Engineer: The target is the N-terminal phage integrase SAM-like domain-containing protein from Enterococcus cecorum.

Target sequence: MNITNKEKTLFLEMVNNDNTNGSLNVNNFTVNQLIDIWLTIYQEQVKKSTYTCTSGIINRNIRNQLGDFEVNNLTPIIIQQAINHWASLYSYSRYMLIINYLNRMIELGIKLNLIAANPINNVIIPKNKEDIQVGNRIKYYSKKNYKFFLTPLNIQK

Starting binder: MKVDIQDGGFGVLFIFVTYDGKTYTFEKYSDQNYFRFVSSDDIDFQDDDDNAELFDSLDDVLDSVR

Here is the predicted structure of the unmutated complex.
């Protein structure tokens, strides 16, 4: 996969701006910095509303779990732990969305020579769970809109 | 009422409904038969799948806004 001129330019700008301090290099380049490059490119490709949604998903999930890691230190175990966390919170389709965004960012990291191989290739993706199939069980407005599931003052067991 | 549908990639559609000056955001995943409320100008992003507001159709989404 070839690096684009835009990707190379954004990477060099980030390195040069931080290198006025003389500290940024391939070995200390963080996942947060990789996300910044990816989102800057993405922002030019989509409407502002779409960017806001996607960046929000990335910020709440990928930055929170992985952002402070250096890209070259990402291992399958580190990625697996993040995936397991997301699978404990979200439906299959939602944690797969997050994993797919992460995969795009790691592929950019490979193009920038920040990491040699994609650690996602060595993880185990949790399978679609039956109890996450909300459409088959709850079709209206959410579980909490059914008062029978609350521990209400009048139905408490 | 104004509806804007954008491809978020990876099988998700972002659905933006503008009504009476407010914007409401929903998601639709291609492998699921429901729409999910996400946020509005007055309501922060709703991450919790167990408490998600779900709708069977786009018509139900639009009805929920007005």
């Amino acid at each position: 996969m070839n690096i684009t001129n835009k990707e190379k330019t954004l990477f060099l700008e980030m390195v040069n701006n931080d290198n006025t301090n003389g500290s940024l290099n391939v070995n200390n380049f963080t996942v947060n910095q990789l996300i910044d490059i990816w989102l800057t490119i993405y922002q030019e490709q989509v409407k502002k509303s779409t960017y806001t949604c996607t960046s929000g998903i990335i910020n709440r999930n990928i930055r929170n779990q992985l952002g402070d890691f250096e890209v070259n230190n990402l291992t399958p175990i580190i990625i697996q732990q993040a995936i397991n966390h997301w699978a404990s919170l979200y439906s299959y389709s939602r944690y797969m969305l997050i994993i797919n965004y992460l995969n795009r960012m790691i592929e950019l990291g490979i193009k920038l020579n920040l990491i040699a191989a994609n650690p996602i290739n060595n993880v185990i993706i949790p399978k679609n769970k039956e109890d996450i199939q909300v459409g088959n069980r709850i079709k209206y407005y959410s579980k909490k809109n059914y008062k029978f599931f609350l521990t209400p003052l009048n139905i408490q067991k | 009422m104004k509806v804007d549908i954008q491809d978020g990639g990876f099988g998700v559609l972002f659905i933006f409904v503008t009504y009476d000056g407010k914007t409401y955001t929903f998601e639709k995943y291609s492998d699921q038969n429901y729409f999910r409320f996400v946020s509005s100008d007055d309501i922060d992003f709703q991450d919790d799948d167990d408490n998600a507001e779900l709708f069977d159709s786009l018509d139900d989404v639009l009805d929920s806004v007005r």

Analyst: All structures and binding effects here, however plausible, are computed rather than measured.

Engineer: What does V3I/F16Y/N51D do to the binder? Its strand residue Phe16 rests on the target's Ser49 and Cys53, Asn51 grazes target Ser142 and Lys144, and Val3 has no steady partner.

Analyst: The modelled interaction gets much weaker, with no reliable placement of the binder. Tyrosine's hydroxyl may suit that patch poorly, but any of the mutations could be responsible.

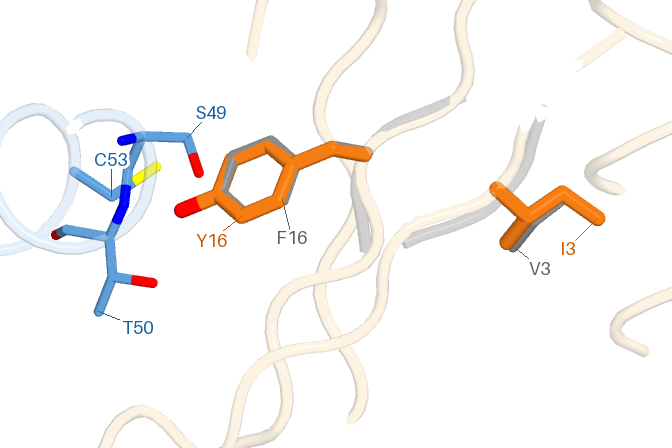
F16Y and V3I on the earlier pose near target Ser49, Thr50 and Cys53, with old side chains gray, new ones orange and target residues blue. Throughout, dashed lines are the polar contacts of just the one model drawn; only those that persist from model to model count as bonds in the text.

Engineer: And F10L/E27Y/Y29T? Loop residue Phe10 lies against target Leu97, Asn100, Tyr101 and Arg104. On the third strand, Tyr29 covers target Ser93, Arg94 and Leu97, while Glu27 brushes target Ile57 and Arg94.

Analyst: The modelled interaction weakens sharply, leaving no dependable pose. Replacing both rings with smaller groups probably removes packing against the target helix.

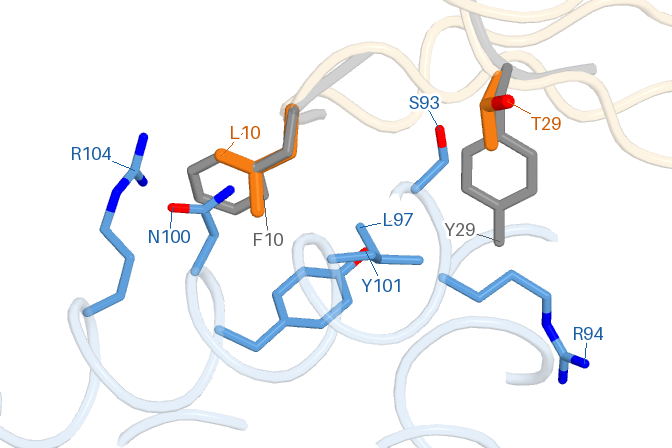
F10L and Y29T on the earlier pose, with target Ser93, Arg94, Leu97 and Tyr101.

Engineer: What about L62I, in the binder's helix, where leucine makes no steady target contact?

Analyst: It strengthens the modelled interaction and gives us a new working design. Isoleucine has no steady partner either, but the pose shifts and binder Asp49 gains a backbone hydrogen bond to target Arg137. The effect is presumably indirect.

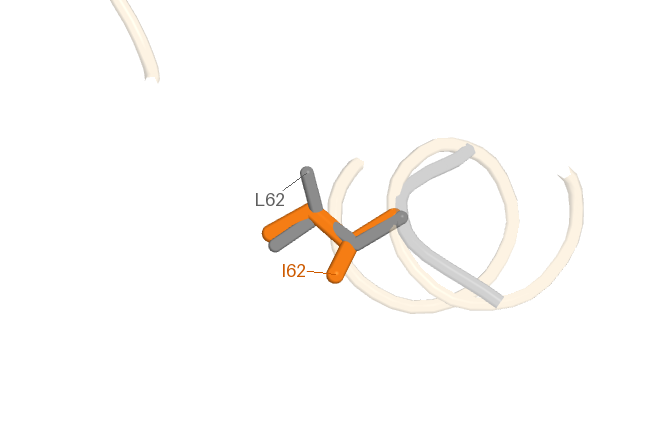
L62I, with no target residue close enough to draw.

Engineer: F16M/F45L changes Phe16, against target Ser49 and Cys53, and loop residue Phe45, against target Arg60.

Analyst: The modelled interaction is about the same, so neither is kept. Methionine retains the ring's partners, suggesting that a flexible nonpolar chain can serve there. Leu45 loses contact, while binder Glu27 gains a salt bridge to target Arg94.

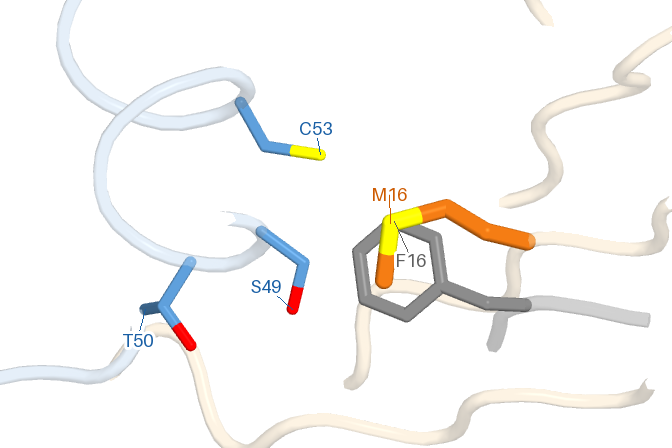
F16M with target Ser49, Thr50 and Cys53.

Engineer: How does D4Y/D63L fare? Asp4, on the first strand, forms a salt bridge with target Lys47, and helical Asp63 skims target Tyr146.

Analyst: The modelled interaction becomes far weaker, and the binder's position is uncertain. Losing the charge pair may contribute, though later variants tolerate its loss, so the cause is unclear.

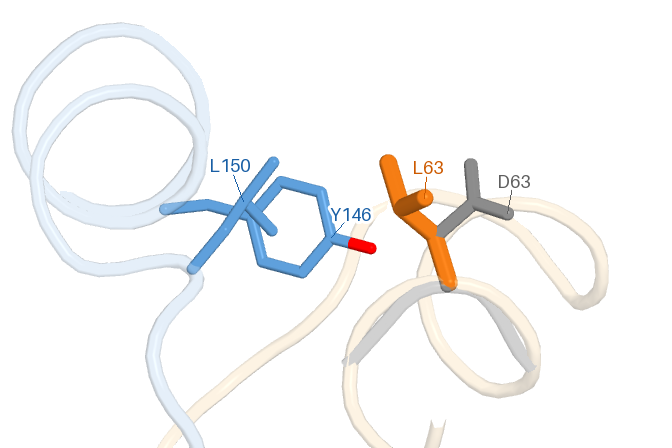
D63L on the earlier pose, with target Tyr146 and Leu150.

Engineer: And F37K/D50R? Strand residue Phe37 has no steady target partner, and Asp50 makes a backbone hydrogen bond to target Arg137.

Analyst: Here the modelled interaction is weaker. Arg50 keeps that bond, but binder Phe45 leaves target Arg60. Added positive charge may be unwelcome near an arginine-rich surface, or Lys37 may disturb the binder's fold.

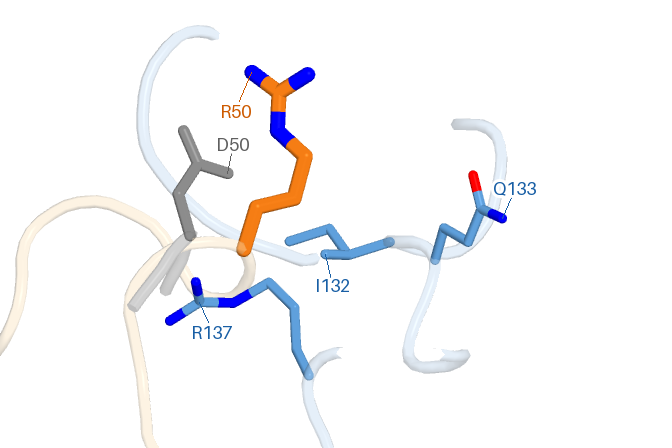
D50R with target Ile132, Gln133 and Arg137.

Engineer: What happens with Y29F/D49E? Tyr29 covers target Ser93, Arg94 and Leu97. Loop residue Asp49 touches target Tyr90, pairs with Arg94, and hydrogen-bonds to Arg137 and the Ser91 backbone.

Analyst: The modelled interaction gets much stronger, and both join the working design. Phe29 keeps the same partners without a hydroxyl. Glu49 gives up target Tyr90 and Arg137, but adds a hydrogen bond to the Ser91 side chain and lies along Ser91 and Arg94. Binder Glu27 also pairs with that arginine. The longer acid plausibly fits better, though the credit can't be divided.

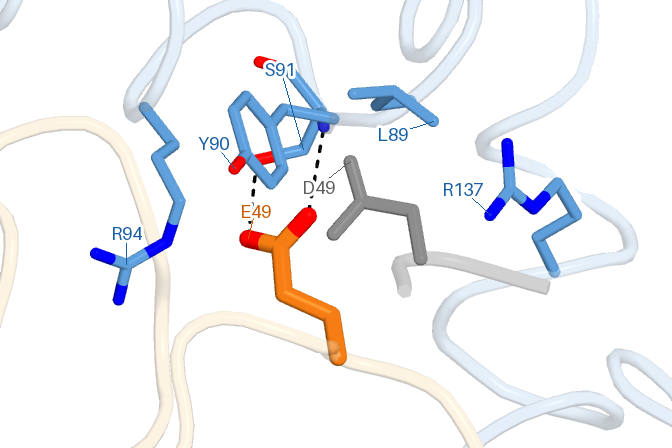
D49E with target Tyr90, Ser91, Arg94 and Arg137.

Engineer: In G9N/L54I, Gly9 only brushes target Leu97, and loop residue Leu54 just reaches target Lys143.

Analyst: Little changes in the modelled interaction, and the working design stands. Asn9 hydrogen-bonds to target Tyr101, while Ile54 meets target Arg137 and Lys139 and forms backbone bonds with Ile138 and Tyr140. These extra contacts bring no predicted benefit.

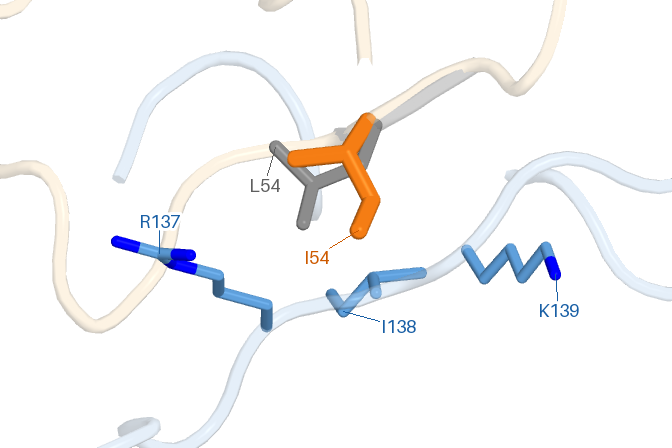
L54I with target Arg137, Ile138 and Lys139.

Engineer: What about Q6E/G9N? Strand residue Gln6 leans on target Lys47, and Gly9 skims target Leu97.

Analyst: The modelled interaction holds level, so neither is adopted. Glu6 adds hydrogen bonds to target Ser49 and Thr50, but binder Asp4 loses its bridge to target Lys47, perhaps an even trade. Asn9 makes only glancing contact.

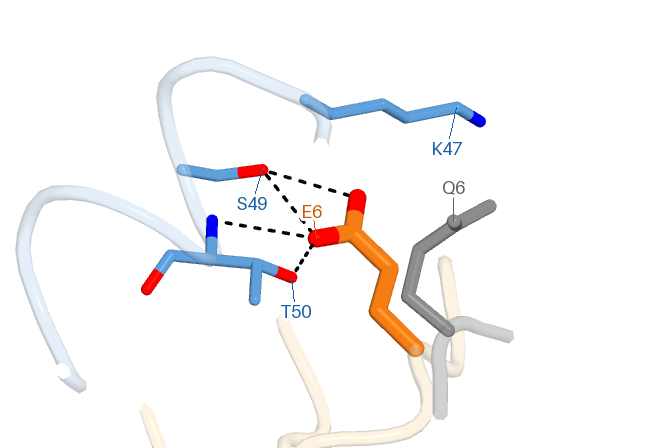
Q6E with target Lys47, Ser49 and Thr50.

Engineer: And E27V/D47V? Glu27 pairs with target Arg94, while loop residue Asp47 bridges target Arg60 and Arg94 and touches Tyr90.

Analyst: A far weaker modelled interaction results, without a trustworthy pose. Valine cannot form salt bridges, so the arginines probably lose important partners.

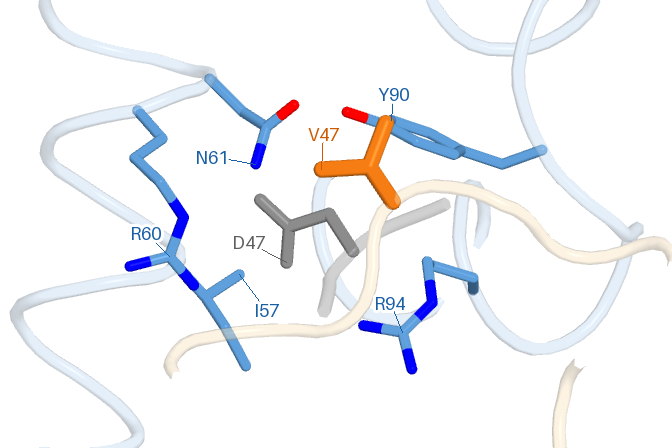
D47V on the earlier pose, with target Arg60, Tyr90 and Arg94.

Engineer: Consider Q6E/V12L/L54T. Gln6 rests on target Lys47, strand residue Val12 on target Leu97, and Leu54 grazes target Lys143.

Analyst: The modelled interaction gets stronger, and all three enter the working design. Glu6 again bonds to target Ser49 and Thr50 as binder Asp4 loses its bridge. Thr54 has no steady partner. Leu12 may fill the space beside target Leu97 better, but no variant isolates it.

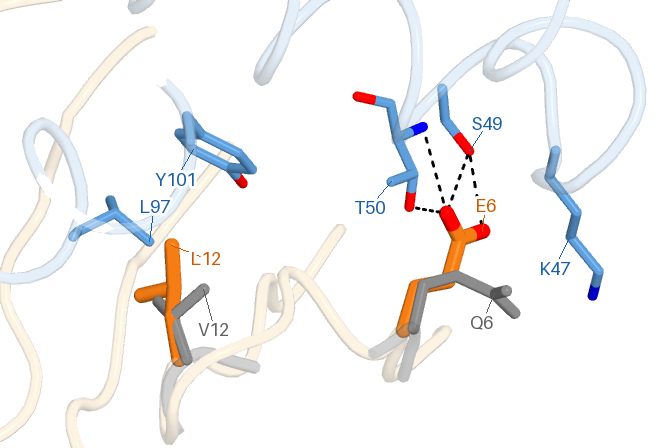
Q6E and V12L with target Lys47, Ser49, Thr50 and Leu97.

Engineer: What of E6Q/L13S/F45W? Glu6 contacts target Lys47, Ser49 and Thr50, and Leu13 has no steady partner. Phe45 now lies against target Cys53, Ile57 and Arg60.

Analyst: The modelled interaction is essentially unchanged, and none is kept. Trp45 covers the same residues, suggesting room for a larger ring. Gln6 drops the hydrogen bonds while binder Asp4 regains target Lys47, reversing the earlier trade.

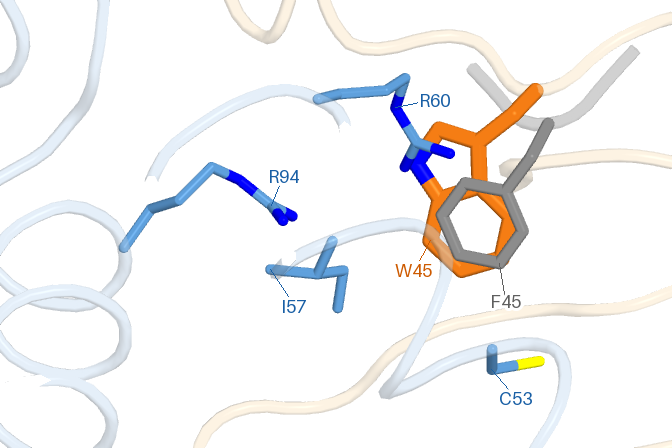
F45W with target Cys53, Ile57 and Arg60.

Engineer: And F29L/D47E? Phe29 sits on target Ser93, Arg94 and Leu97. Asp47 bridges target Arg60 and Arg94, hydrogen-bonds to Asn61 and touches Tyr90.

Analyst: That pair makes the modelled interaction much weaker. Leu29 retains only target Ser93, and Glu47 only target Arg60. Leucine probably lacks the ring's breadth, and glutamate may be too long to sit between the arginines, despite having the same charge.

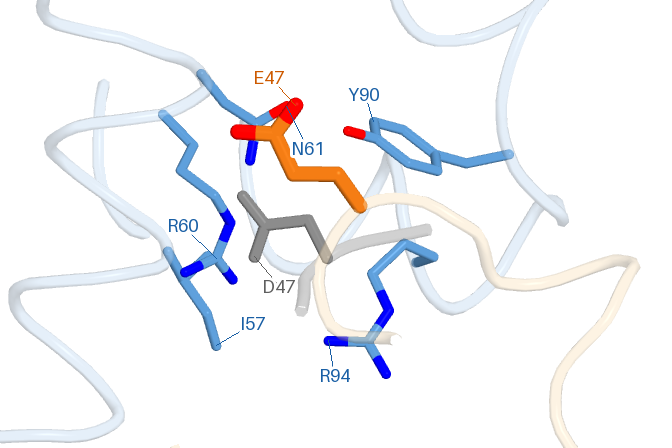
D47E with target Arg60, Asn61, Tyr90 and Arg94.

Engineer: What does E27Q do alone, given Glu27's salt bridge to target Arg94?

Analyst: It weakens the modelled interaction. Gln27 merely brushes target Ile57, and binder Phe45 slips off target Cys53 and Ile57. Since glutamine is similar in size but neutral, the charge likely matters.

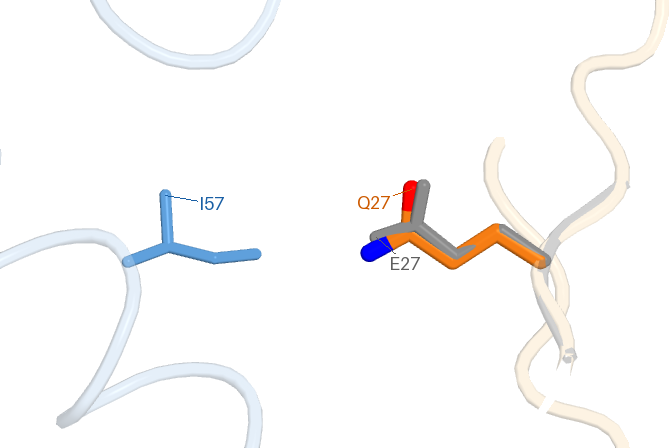
E27Q with target Ile57.

Engineer: In E6T/F14H, Glu6 starts against target Lys47, Ser49 and Thr50, and strand residue Phe14 against target Thr50, Cys53 and Ile57.

Analyst: The modelled interaction is far weaker. Thr6 bonds only to target Thr50, although binder Asp4 recovers its bridge, and His14 keeps only target Cys53. A smaller, polar ring probably suits this largely nonpolar patch poorly, but Thr6 may share the blame.

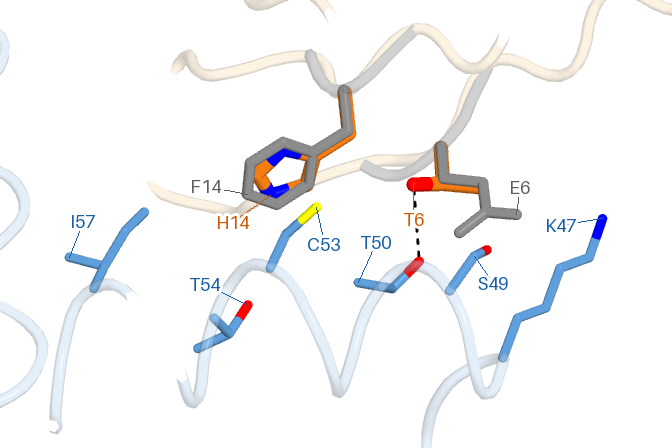
F14H and E6T with target Lys47, Thr50, Cys53 and Ile57.

Engineer: How about E6Y/E27Y? Glu6 hydrogen-bonds to target Ser49 and Thr50, and Glu27 pairs with target Arg94.

Analyst: The modelled interaction gets much weaker, and no convincing arrangement emerges. Bulky neutral rings may crowd these polar sites, besides removing the charge that E27Q suggests is useful.

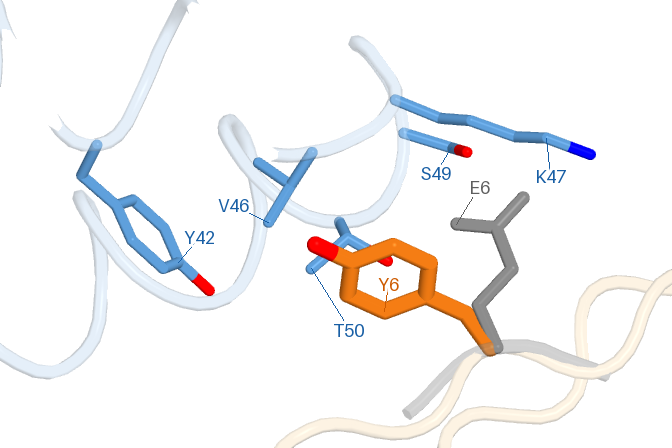
E6Y on the earlier pose, with target Lys47, Ser49 and Thr50.

Engineer: And E6H/F10T/F45Y? On the target, Glu6 meets Lys47, Ser49 and Thr50; Phe10 meets Leu97, Asn100, Tyr101 and Arg104; and Phe45 meets Cys53, Ile57 and Arg60.

Analyst: Together they leave the modelled interaction weaker. Tyr45 keeps its partners, while His6 loses the hydrogen bonds. Thr10 touches target Met96 and Leu97 and bonds to Asn100, but leaves Tyr101 and Arg104. That bond may not repay the lost aromatic packing.

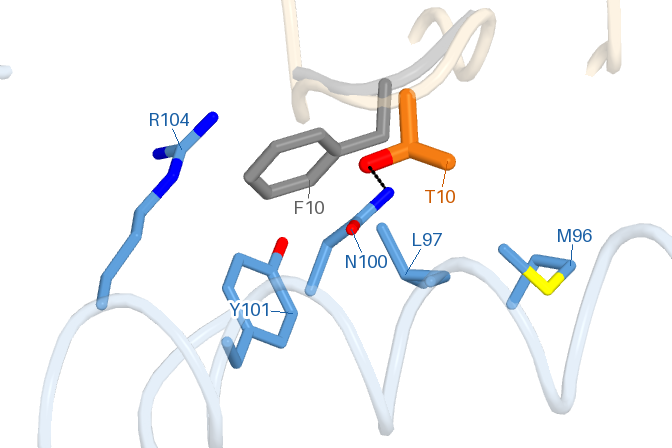
F10T with target Met96, Leu97, Asn100, Tyr101 and Arg104.

Engineer: What follows from F16Y/E49Q? Phe16 rests on target Ser49 and Cys53, and Glu49 holds target Ser91 and Arg94.

Analyst: The modelled interaction weakens greatly. Tyr16 bonds to target Thr50 but leaves Cys53, and binder Glu6 loses hydrogen bonds nearby. Gln49 lets go of target Ser91 and keeps only a hydrogen bond to Arg94. Either the intruding hydroxyl or the missing charge could explain it.

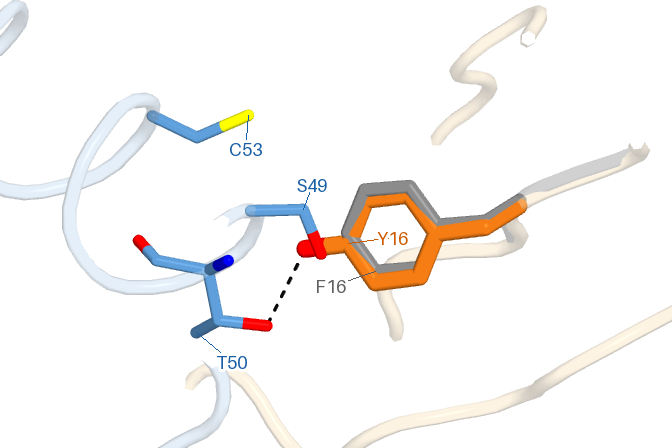
F16Y with target Ser49, Thr50 and Cys53.

Engineer: And G8I/G9V/D47W? Gly8 makes a backbone hydrogen bond to target Tyr101, Gly9 grazes target Leu97, and Asp47 engages target Arg60, Asn61, Tyr90 and Arg94.

Analyst: The modelled interaction becomes much weaker, with no credible pose. Branched side chains may distort the glycine stretch, and tryptophan cannot replace the acid's salt bridges.

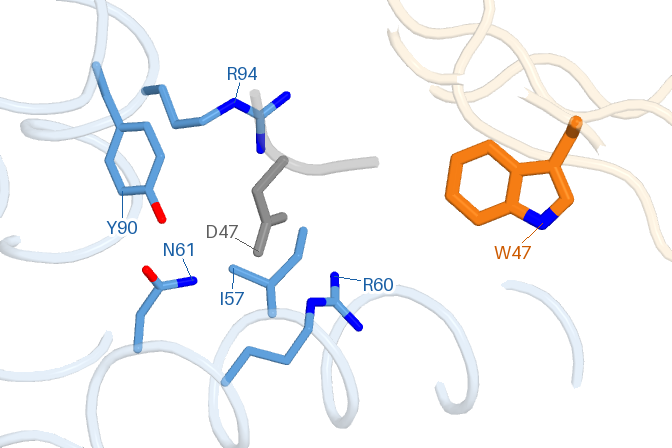
D47W on the earlier pose, with target Arg60, Asn61, Tyr90 and Arg94.

Engineer: Which design comes out best?

Analyst: The working design carrying Q6E/V12L/Y29F/D49E/L54T/L62I. Its modelled interaction is much stronger than the starting binder's, and its interface is confidently predicted.

Final binder: MKVDIEDGGFGLLFIFVTYDGKTYTFEKFSDQNYFRFVSSDDIDFQDDEDNAETFDSLDDVIDSVR

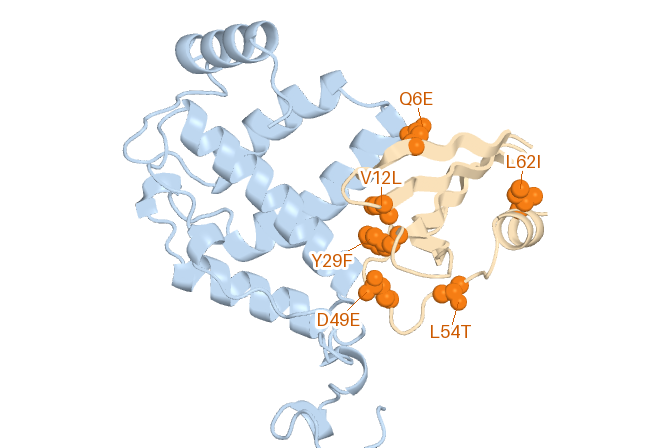
The final complex, with the target pale blue, the binder pale orange and side chains that differ from the start as orange spheres.

Engineer: So what does this target want from a binder?

Analyst: The predictions favor nonpolar cover for its helices and acids for its arginines. Binder Phe10, Leu12 and Phe29 surround target Leu97, while binder Phe14, Phe16 and Phe45 cover the helix bearing target Cys53 and Ile57. Methionine appears acceptable at binder position 16, and tryptophan at 45.

Binder Glu27, Asp47 and Glu49 converge on target Arg94, with Asp47 also reaching target Arg60. Length seems to matter, with aspartate favored at 47 and glutamate at 49. Binder position 6 accepts glutamate or glutamine, and Gly8, Asp31 and Gln32 supply hydrogen bonds to target Tyr101 and Ser93.

The predictions argue against neutralizing the acids around target Arg94, shrinking the binder's rings at 10, 14 and 29, placing tyrosine at 16, or crowding its glycines. Most of these lessons come from combined mutations, and the charge on Glu27 has the most direct support.